The target is the toluene-4-sulfonate monooxygenase system iron-sulfur subunit TsaM1 from Xenorhabdus.

Target sequence: MGVKQINYSGALLINFPAENERVVVYVENNKIIALNDKCPHRGGPIHLCKKHADGTLECLWHGNIIKKPAMSKNISAIYYRSTGKVILVSVTKMDREWPVKTIS

Starting minibinder sequence: SERWRELLRAFEQVARQVLEDLRREPDPEARRQIREFARQVARKIREELRRLGRGEEAAEVLRRRLEALESDPAFRANSPAALQ

Here is the predicted structure of the unmutated complex.
Amino acid sequence: MGVKQINYSGALLINFPAENERVVVYVENNKIIALNDKCPHRGGPIHLCKKHADGTLECLWHGNIIKKPAMSKNISAIYYRSTGKVILVSVTKMDREWPVKTIS
Amino acid sequence: SERWRELLRAFEQVARQVLEDLRREPDPEARRQIREFARQVARKIREELRRLGRGEEAAEVLRRRLEALESDPAFRANSPAALQ
Repeated sequence: MGVKQINYSGALLINFPAENERVVVYVENNKIIALNDKCPHRGGPIHLCKKHADGTLECLWHGNIIKKPAMSKNISAIYYRSTGKVILVSVTKMDREWPVKTIS
Repeated sequence: SERWRELLRAFEQVARQVLEDLRREPDPEARRQIREFARQVARKIREELRRLGRGEEAAEVLRRRLEALESDPAFRANSPAALQ
């Protein structure tokens, strides 16, 4: 089954090597966000980018400018503030494991 | 059995869970996020059905099931209290 429940304690990383996607999932202002975390150039961590006033992101590894980070292709997420739980649904080709790790 | 059937079954499970959650969730922003989650799951399933190349019939089933979910009184209500 492509559904996991996680007690939220910080940003989550999920790798999908076959789909060339690293997904970051985090809660900001009680809103859950699931992004493809790979910078298009060399896969640097988009969630660590410097955010500029015009809304663009600057990758800290090489200074590349990213106008709009891509939403994850593989993960849908919901956060329940009352319980502190996150539900993750994956719809990938999915007899493979997709372990979830907390960043911090 | 077949992958597209698994995807449609997964959507039915998500839809049931979403309706149960909406019956219990009074916060309007949380309710909006629960509804958007269901829509996002449907979009991702539609994209996967397309990639599998299996899919006009399966995509139509998904469309109908999403429409049924969107029409459910629990999904449409402004709060659990408005449902009764």

Every structure and binding effect described here is a computational prediction, not a measurement.

The first candidate combines R3K, Q33M and F37L, and scores far below the starting design, which serves as the baseline. In that design, the binder's Arg3 hydrogen-bonds to the backbone of the target's Val91 and Thr92. Phe37, on the binder's second helix, rests against target strand residues Ser76, Ala77, Ile78 and Val89, while Gln33 only grazes the surface. The candidate cannot be placed reliably, so the loss cannot be traced to one substitution.

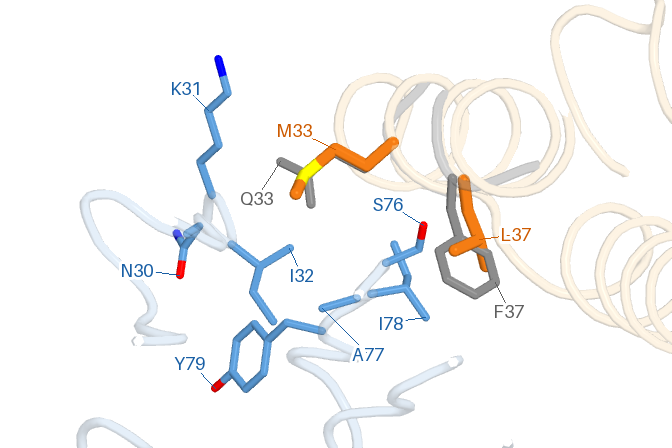
F37L and Q33M laid onto the earlier design's pose near the target's Lys31, Ser76 and Ile78, with old side chains gray, new ones orange and target residues blue. These views use one predicted model apiece and draw its polar contacts as dashes; the text counts only contacts that most of the models share.

With D27Y, F37W and K44D, the modelled interface deteriorates sharply, and no dependable pose emerges. The binder's Lys44 normally lies along the target's Lys73, Ile75 and Val91, and aspartate both shortens it and reverses its charge. Tryptophan also demands more room than Phe37. Either could matter, as could tyrosine at the peripheral loop position 27.

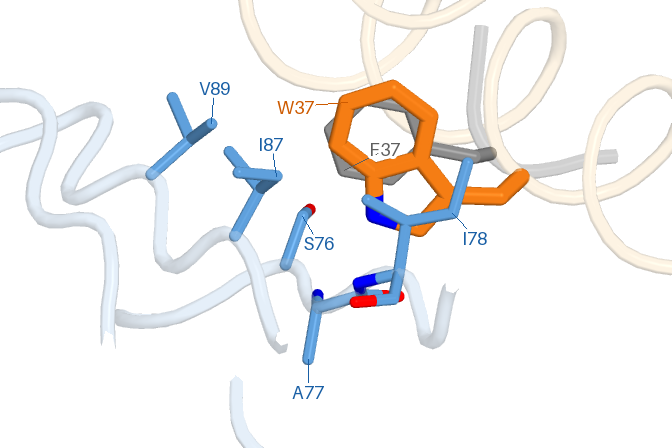
F37W beside the target's Ser76, Ile78 and Val89.

The pair E6R and K44R is predicted to strengthen binding greatly. Glu6, on the binder's first helix, had no stable partner, whereas Arg6 lies against the target's Met94 and forms a salt bridge with Asp95. Arg44 keeps the contacts with the target's Lys73 and Val91 and adds hydrogen bonds to Ser76 and the backbone of Ser72 and Ile75. Arginine plausibly suits both sites because it joins an aliphatic stem to a charged tip that donates hydrogen bonds in several directions. Both substitutions enter the baseline, with their separate shares unknown.

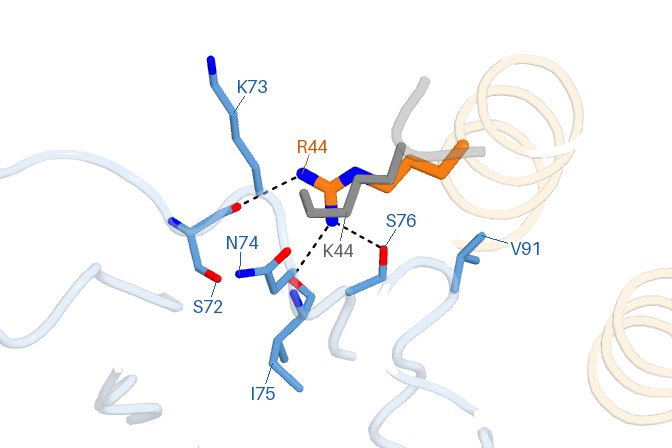
K44R among the target's Ser72, Lys73, Ile75, Ser76 and Val91.

For F37L with L83A, the predicted effect is strongly negative. The binder's Leu37 still reaches the target's Ile78 and Ile87 but gives up Ser76, Ala77 and Val89. The binder's Arg44 also loses its backbone hydrogen bonds, and Arg3 loses its bond to the target's Val91. Since binder residue 83 has no lasting contact in either form, position 37 is the likelier cause, perhaps through a shift in how the helix sits.

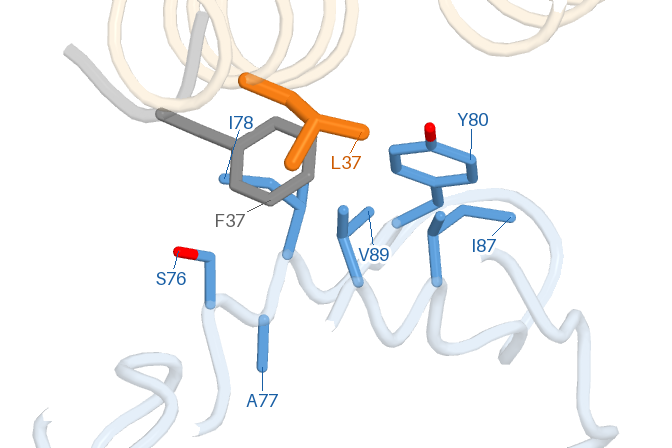
F37L with the target's Ser76, Ala77, Ile78, Ile87 and Val89.

A candidate carrying F37W and R44W scores far below the baseline and has no trustworthy placement. Both substitutions put large rings on the second helix. At position 44, an indole is unlikely to reproduce arginine's hydrogen bonds to the target's Ser72, Ile75 and Ser76, and crowding at position 37 may add to the difficulty.

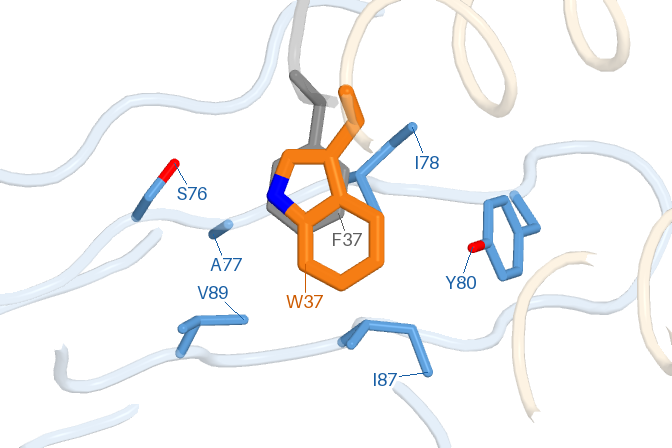
F37W near the target's Ile78, Tyr80, Ile87 and Val89.

R3S and R44Q together are predicted to weaken binding substantially. The binder's Ser3 merely brushes the target's Met94, where arginine bonded to the Val91 and Thr92 backbone and paired with Asp95. Gln44 retains the target's Ser76 and Val91, but its backbone hydrogen bonds move to Lys73 and Asn74, and the binder's Gln40 lets go of Ser76. Serine seems too short for its site, while glutamine offers a different, possibly poorer, network.

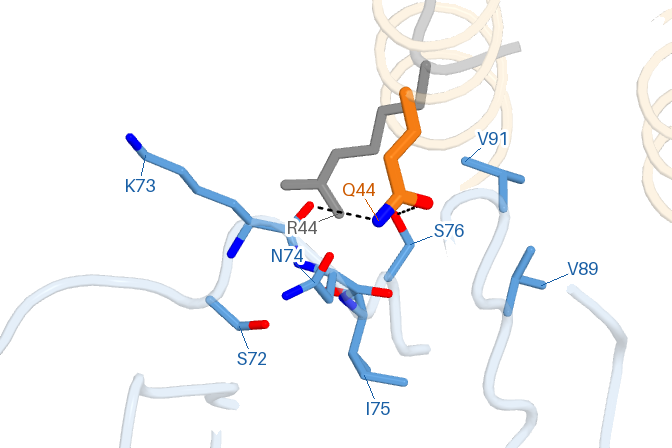
R44Q beside the target's Lys73, Asn74, Ser76 and Val91.

When E25L, I34M and Q40R are combined, the modelled interface deteriorates. The binder's Leu25 gains contact with the target's Tyr80, and Met34 keeps Ile78 and Tyr80 as partners. Arg40, however, bonds to the target's Ala77 backbone instead of Ser76, and the binder's Arg44 loses its hydrogen bonds to Ile75 and Ser76. Disruption of this polar cluster may outweigh the added hydrophobic contact.

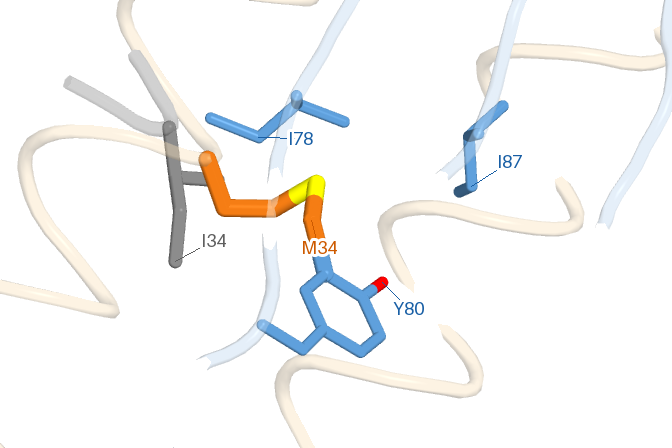
I34M with the target's Ile78, Tyr80 and Ile87.

The predicted effect of D27S, I34W and R44L is strongly negative, leaving the binding mode uncertain. Serine lacks the charge with which the binder's Asp27 pairs with the target's Arg81, and leucine has none of Arg44's side-chain hydrogen-bond donors. Tryptophan also adds bulk where Ile34 meets the target's Ile78 and Tyr80. Any of these could contribute.

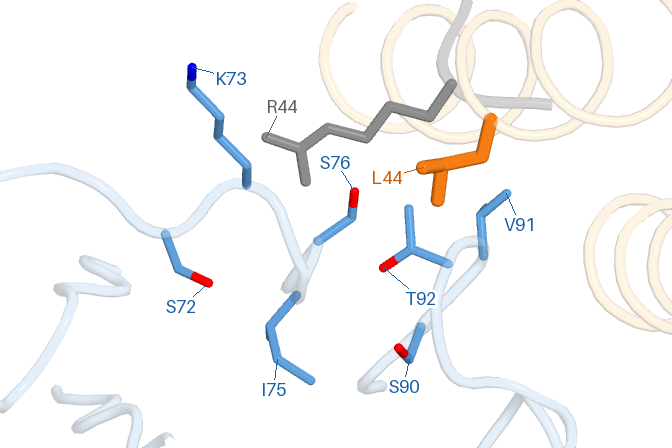
R44L laid onto the earlier design's pose, near the target's Ser72, Lys73, Ile75, Ser76 and Val91.

Combining R6E, F37L and E48R gives a candidate that scores far below the baseline. Its pose is unresolved, so only the old contacts offer clues. R6E puts a negative charge where arginine paired with the target's Asp95, F37L removes the ring lying across the target's strands, and E48R reverses a charge next to the target's Val91.

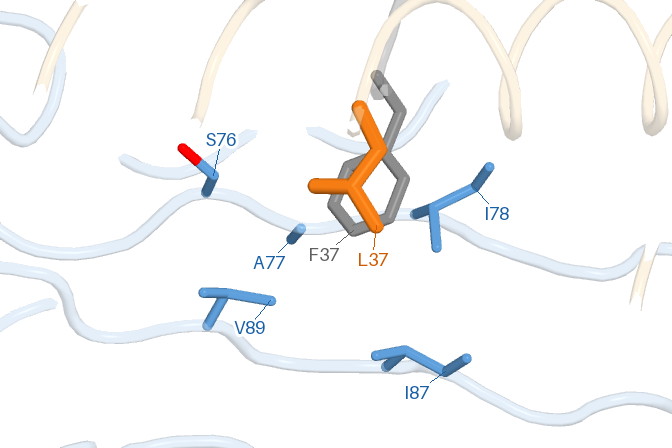
F37L against the target's Ser76, Ile78, Ile87 and Val89.

R24K, D27H and V41H are predicted to weaken binding markedly. Binder position 24 has no persistent partner before or after. His27 only skims the target's Arg81, losing the salt bridge, while His41 touches the target's Val89 as valine did. A polar imidazole may be costly against that nonpolar side chain, although the lost charge pair is another possible cause.

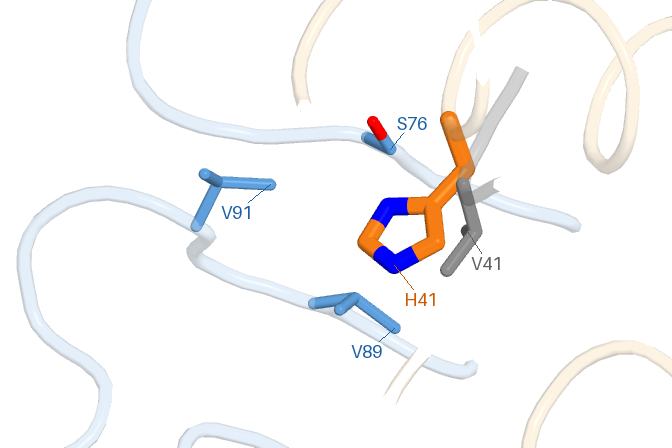
V41H beside the target's Ser76, Val89 and Val91.

Under F37L and R44K, the modelled interface deteriorates severely, and the binder finds no convincing position. Both look conservative, since one stays hydrophobic and the other positive. Yet leucine lacks phenylalanine's flat face, and lysine lacks the broad guanidinium group that engages the target's Ser72, Ile75 and Ser76. Shape may matter here as much as chemical class.

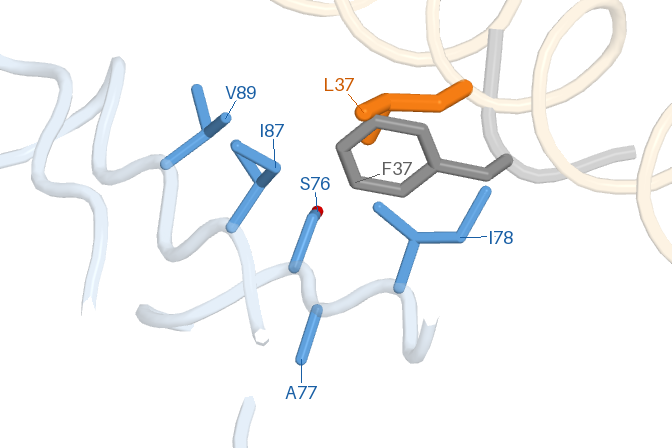
F37L near the target's Ala77, Ile78 and Val89.

The combination V14L, E25K and F37I also scores far below the baseline, without a reliable pose. The binder's Val14 and Glu25 had only marginal contacts, whereas Phe37 spanned the target's Ser76, Ala77, Ile78, Ile87 and Val89. Isoleucine, which branches near the backbone, may fit that patch poorly, but its effect is not isolated.

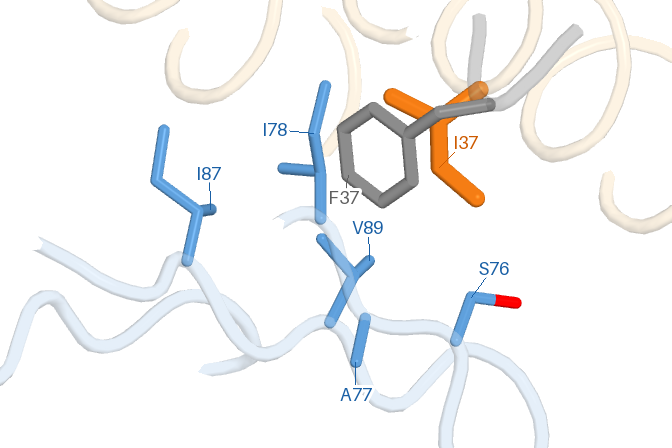
F37I with the target's Ser76, Ile78, Ile87 and Val89.

For D21Q, V41I and L83A, the predicted effect is positive. The binder's Gln21 stays against the target's Tyr80 but now hydrogen-bonds to Ser82 instead. Ile41, larger than valine by a methylene group, keeps the target's Val89 and also reaches Ser76. The binder's Glu25 and Asp27 come to rest against the target's Arg81, with Glu25 forming a salt bridge, while Ala83 has no regular partner. Modestly longer side chains may give a closer fit, though none can be credited alone. All three substitutions join the baseline.

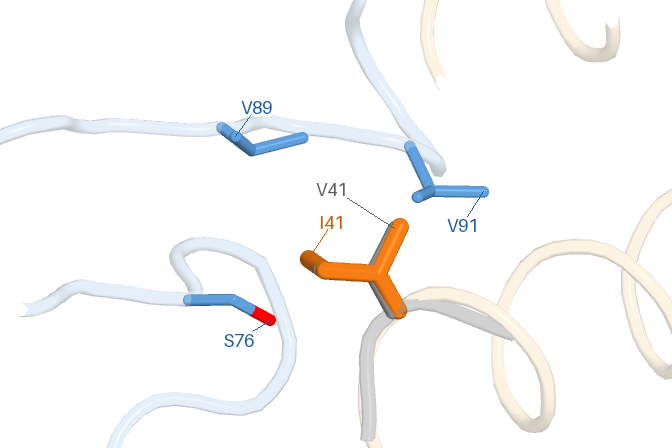
V41I beside the target's Ser76, Val89 and Val91.

With R24Y, I45F and E48K, the modelled interface deteriorates greatly. The binder's Tyr24 has no steady partner, while Phe45 and Lys48 both still touch the target's Val91. The losses appear on the first helix: Arg3 no longer bonds to the target's Thr92, Arg6 leaves Met94, and Leu7 leaves Val91. The larger ring or the reversed charge may displace that helix from the target loop.

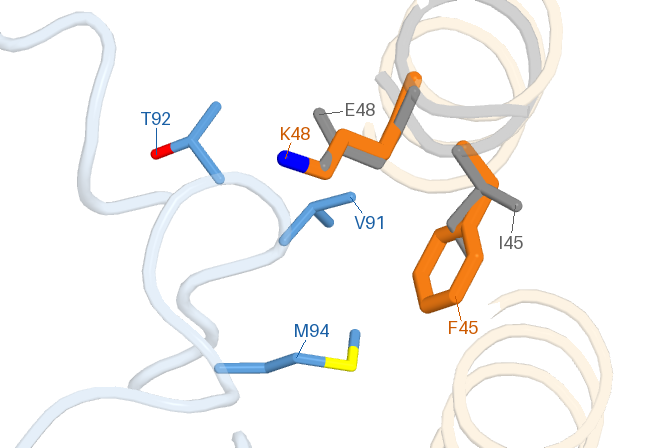
E48K and I45F around the target's Val91, Thr92 and Met94.

R3Q, F37N and E48G leave predicted binding essentially unchanged, and the baseline is retained. The binder's Gln3 hydrogen-bonds to the target's Asp95 but loses the backbone bonds, Asn37 touches only Ile78, and Gly48 scarcely reaches Val91. Meanwhile, the binder's Gln17 settles against the target's Tyr80 and Ile87. That may compensate, but the contacts do not fully explain why so many losses are tolerated.

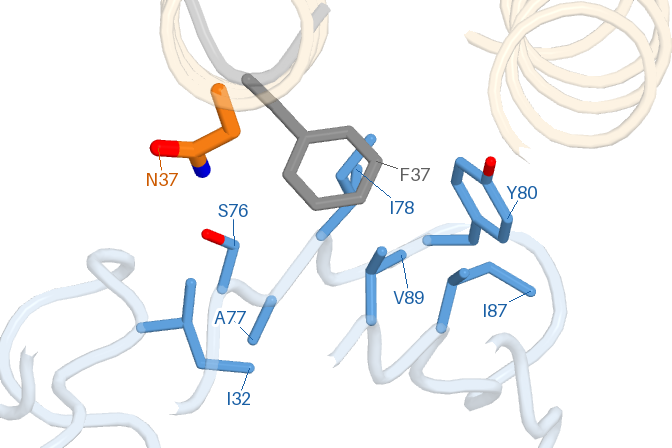
F37N among the target's Ile78, Tyr80, Ile87 and Val89.

A candidate with I34L and F37N scores level with the baseline and is not carried forward. The binder's Leu34 keeps only the target's Tyr80, and Asn37 only Ile78. However, the binder's Gln17 now packs against and hydrogen-bonds to Tyr80, and Ile41 extends to Ile78. Neighbors thus seem able to make up for the missing ring, so simple loss of contact area cannot account for the leucine and isoleucine results.

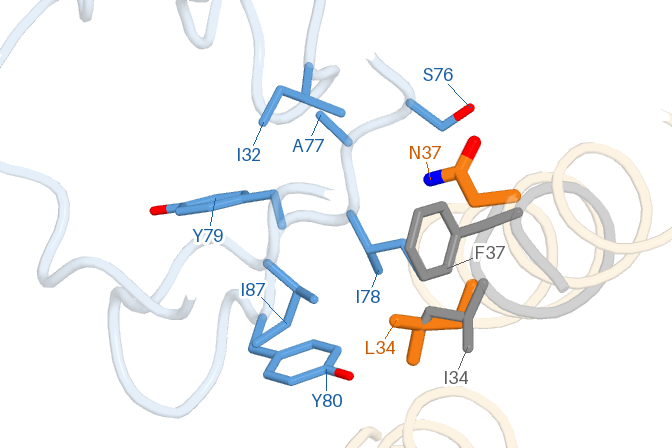
F37N and I34L near the target's Ile78, Tyr80 and Ile87.

E25V and R44L are predicted to weaken binding. The binder's Val25 cannot keep the salt bridge to the target's Arg81, and Asp27 also loses its packing there. Leu44 retains the target's Val91 but loses Lys73 and the hydrogen bonds to Ser72, Ile75 and Ser76. At both sites, a hydrophobic side chain appears to leave polar target groups without a partner.

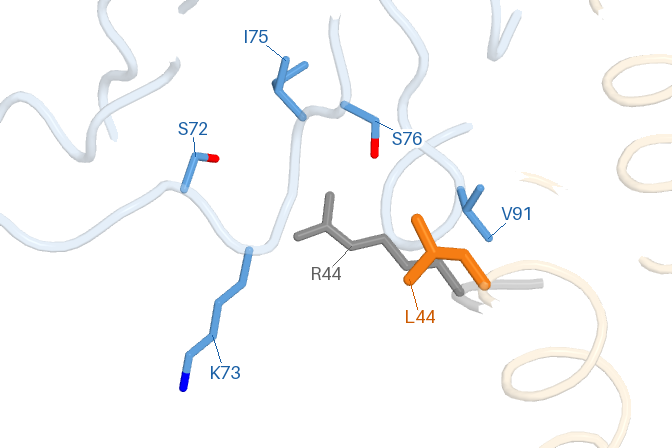
R44L with the target's Ser72, Lys73, Ile75, Ser76 and Val91.

The predicted effect of R3Y, F37Q and I41Y is neutral, so the baseline stands. The binder's Tyr3 gives up the salt bridge but hydrogen-bonds along the target backbone from Val91 to Met94 and lies against Met94 and Asp95. Gln37 touches the target's Ile32 and Ile78 and bonds to the Tyr79 backbone, while Tyr41 adds Val91. These gains may balance the loss of the Phe37 ring and of the salt bridge between the binder's Glu25 and the target's Arg81.

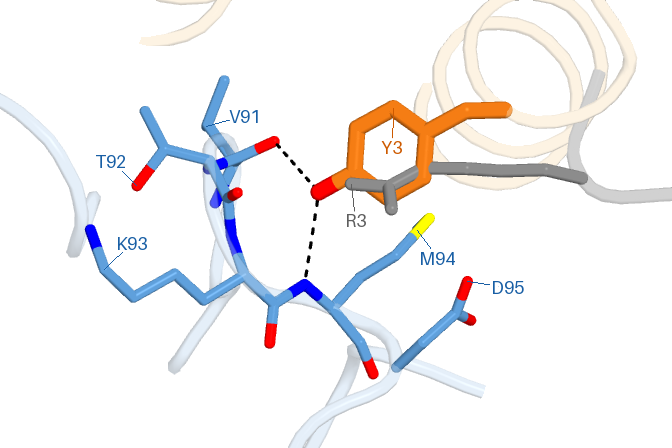
R3Y along the target's Val91, Thr92, Lys93, Met94 and Asp95.

I34R paired with E48S scores far below the baseline. The binder's Arg34 still meets the target's Ile78 and Tyr80, but Ser48 hardly reaches Val91. The binder's Gln21 loses its bond to the target's Ser82, and Glu25 parts from Arg81. Because glycine at position 48 was tolerated in another combination, the more likely culprit is Arg34, which brings positive charge to a hydrophobic patch near the target's Arg81.

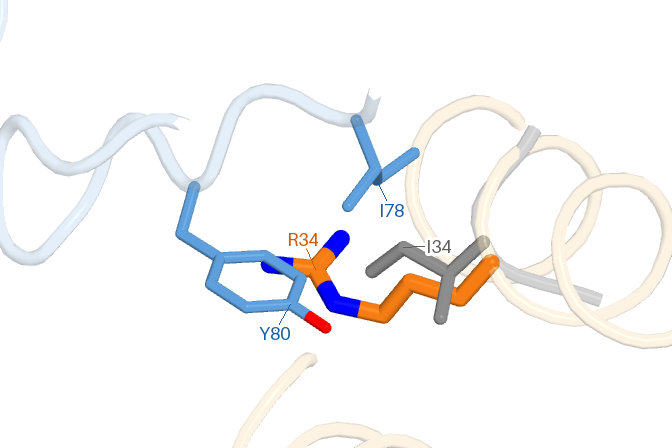
I34R against the target's Ile78 and Tyr80.

The best design overall carries E6R, D21Q, V41I, K44R and L83A. It scores far above the starting design, and its interface is predicted with confidence.

Final sequence: SERWRRLLRAFEQVARQVLEQLRREPDPEARRQIREFARQIARRIREELRRLGRGEEAAEVLRRRLEALESDPAFRANSPAAAQ

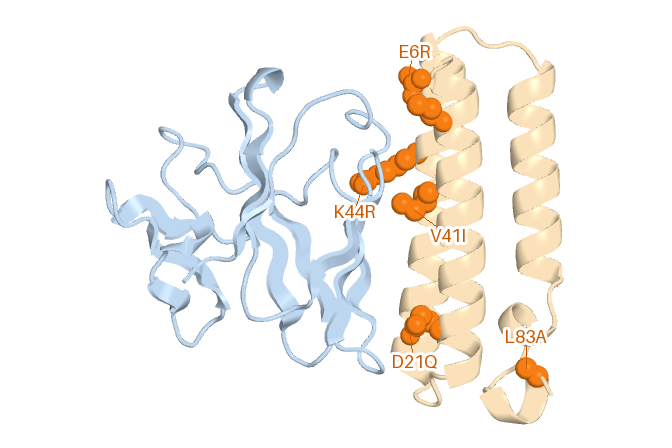
The whole final complex, with the target pale blue, the binder pale orange and side chains that differ from the start as orange spheres.

The predictions favor a binder that covers the target's hydrophobic strand surface and anchors it with polar contacts on either side. On the binder's second helix, Ile34, Phe37, Ile41 and Ile45 cover the target's Ile78, Tyr80, Ile87, Val89 and Val91. Medium-sized aliphatic side chains suit positions 34, 41 and 45, with tyrosine also tolerated at 41. Position 37 accepts phenylalanine, or asparagine or glutamine in the combinations tried, whereas every candidate with leucine, isoleucine or tryptophan there scores far lower.

Among the binder's polar positions, arginine is favored at 44, where it bonds to the target's Ser76 and nearby backbone; every candidate that replaces it falls below its baseline. Arg6 complements the target's Met94 and Asp95, and position 3 appears to need a long hydrogen-bonding side chain, with arginine, glutamine and tyrosine all tolerated. At the other end, the models favor binder Gln21 beside the target's Tyr80 and Ser82, and acidic residues at 25 and 27 near Arg81. Although tested only in combinations, the binder changes best avoided are arginine or tryptophan at 34, histidine at 41, phenylalanine at 45, positive charge at 48, and any loss of the arginines at 6 and 44.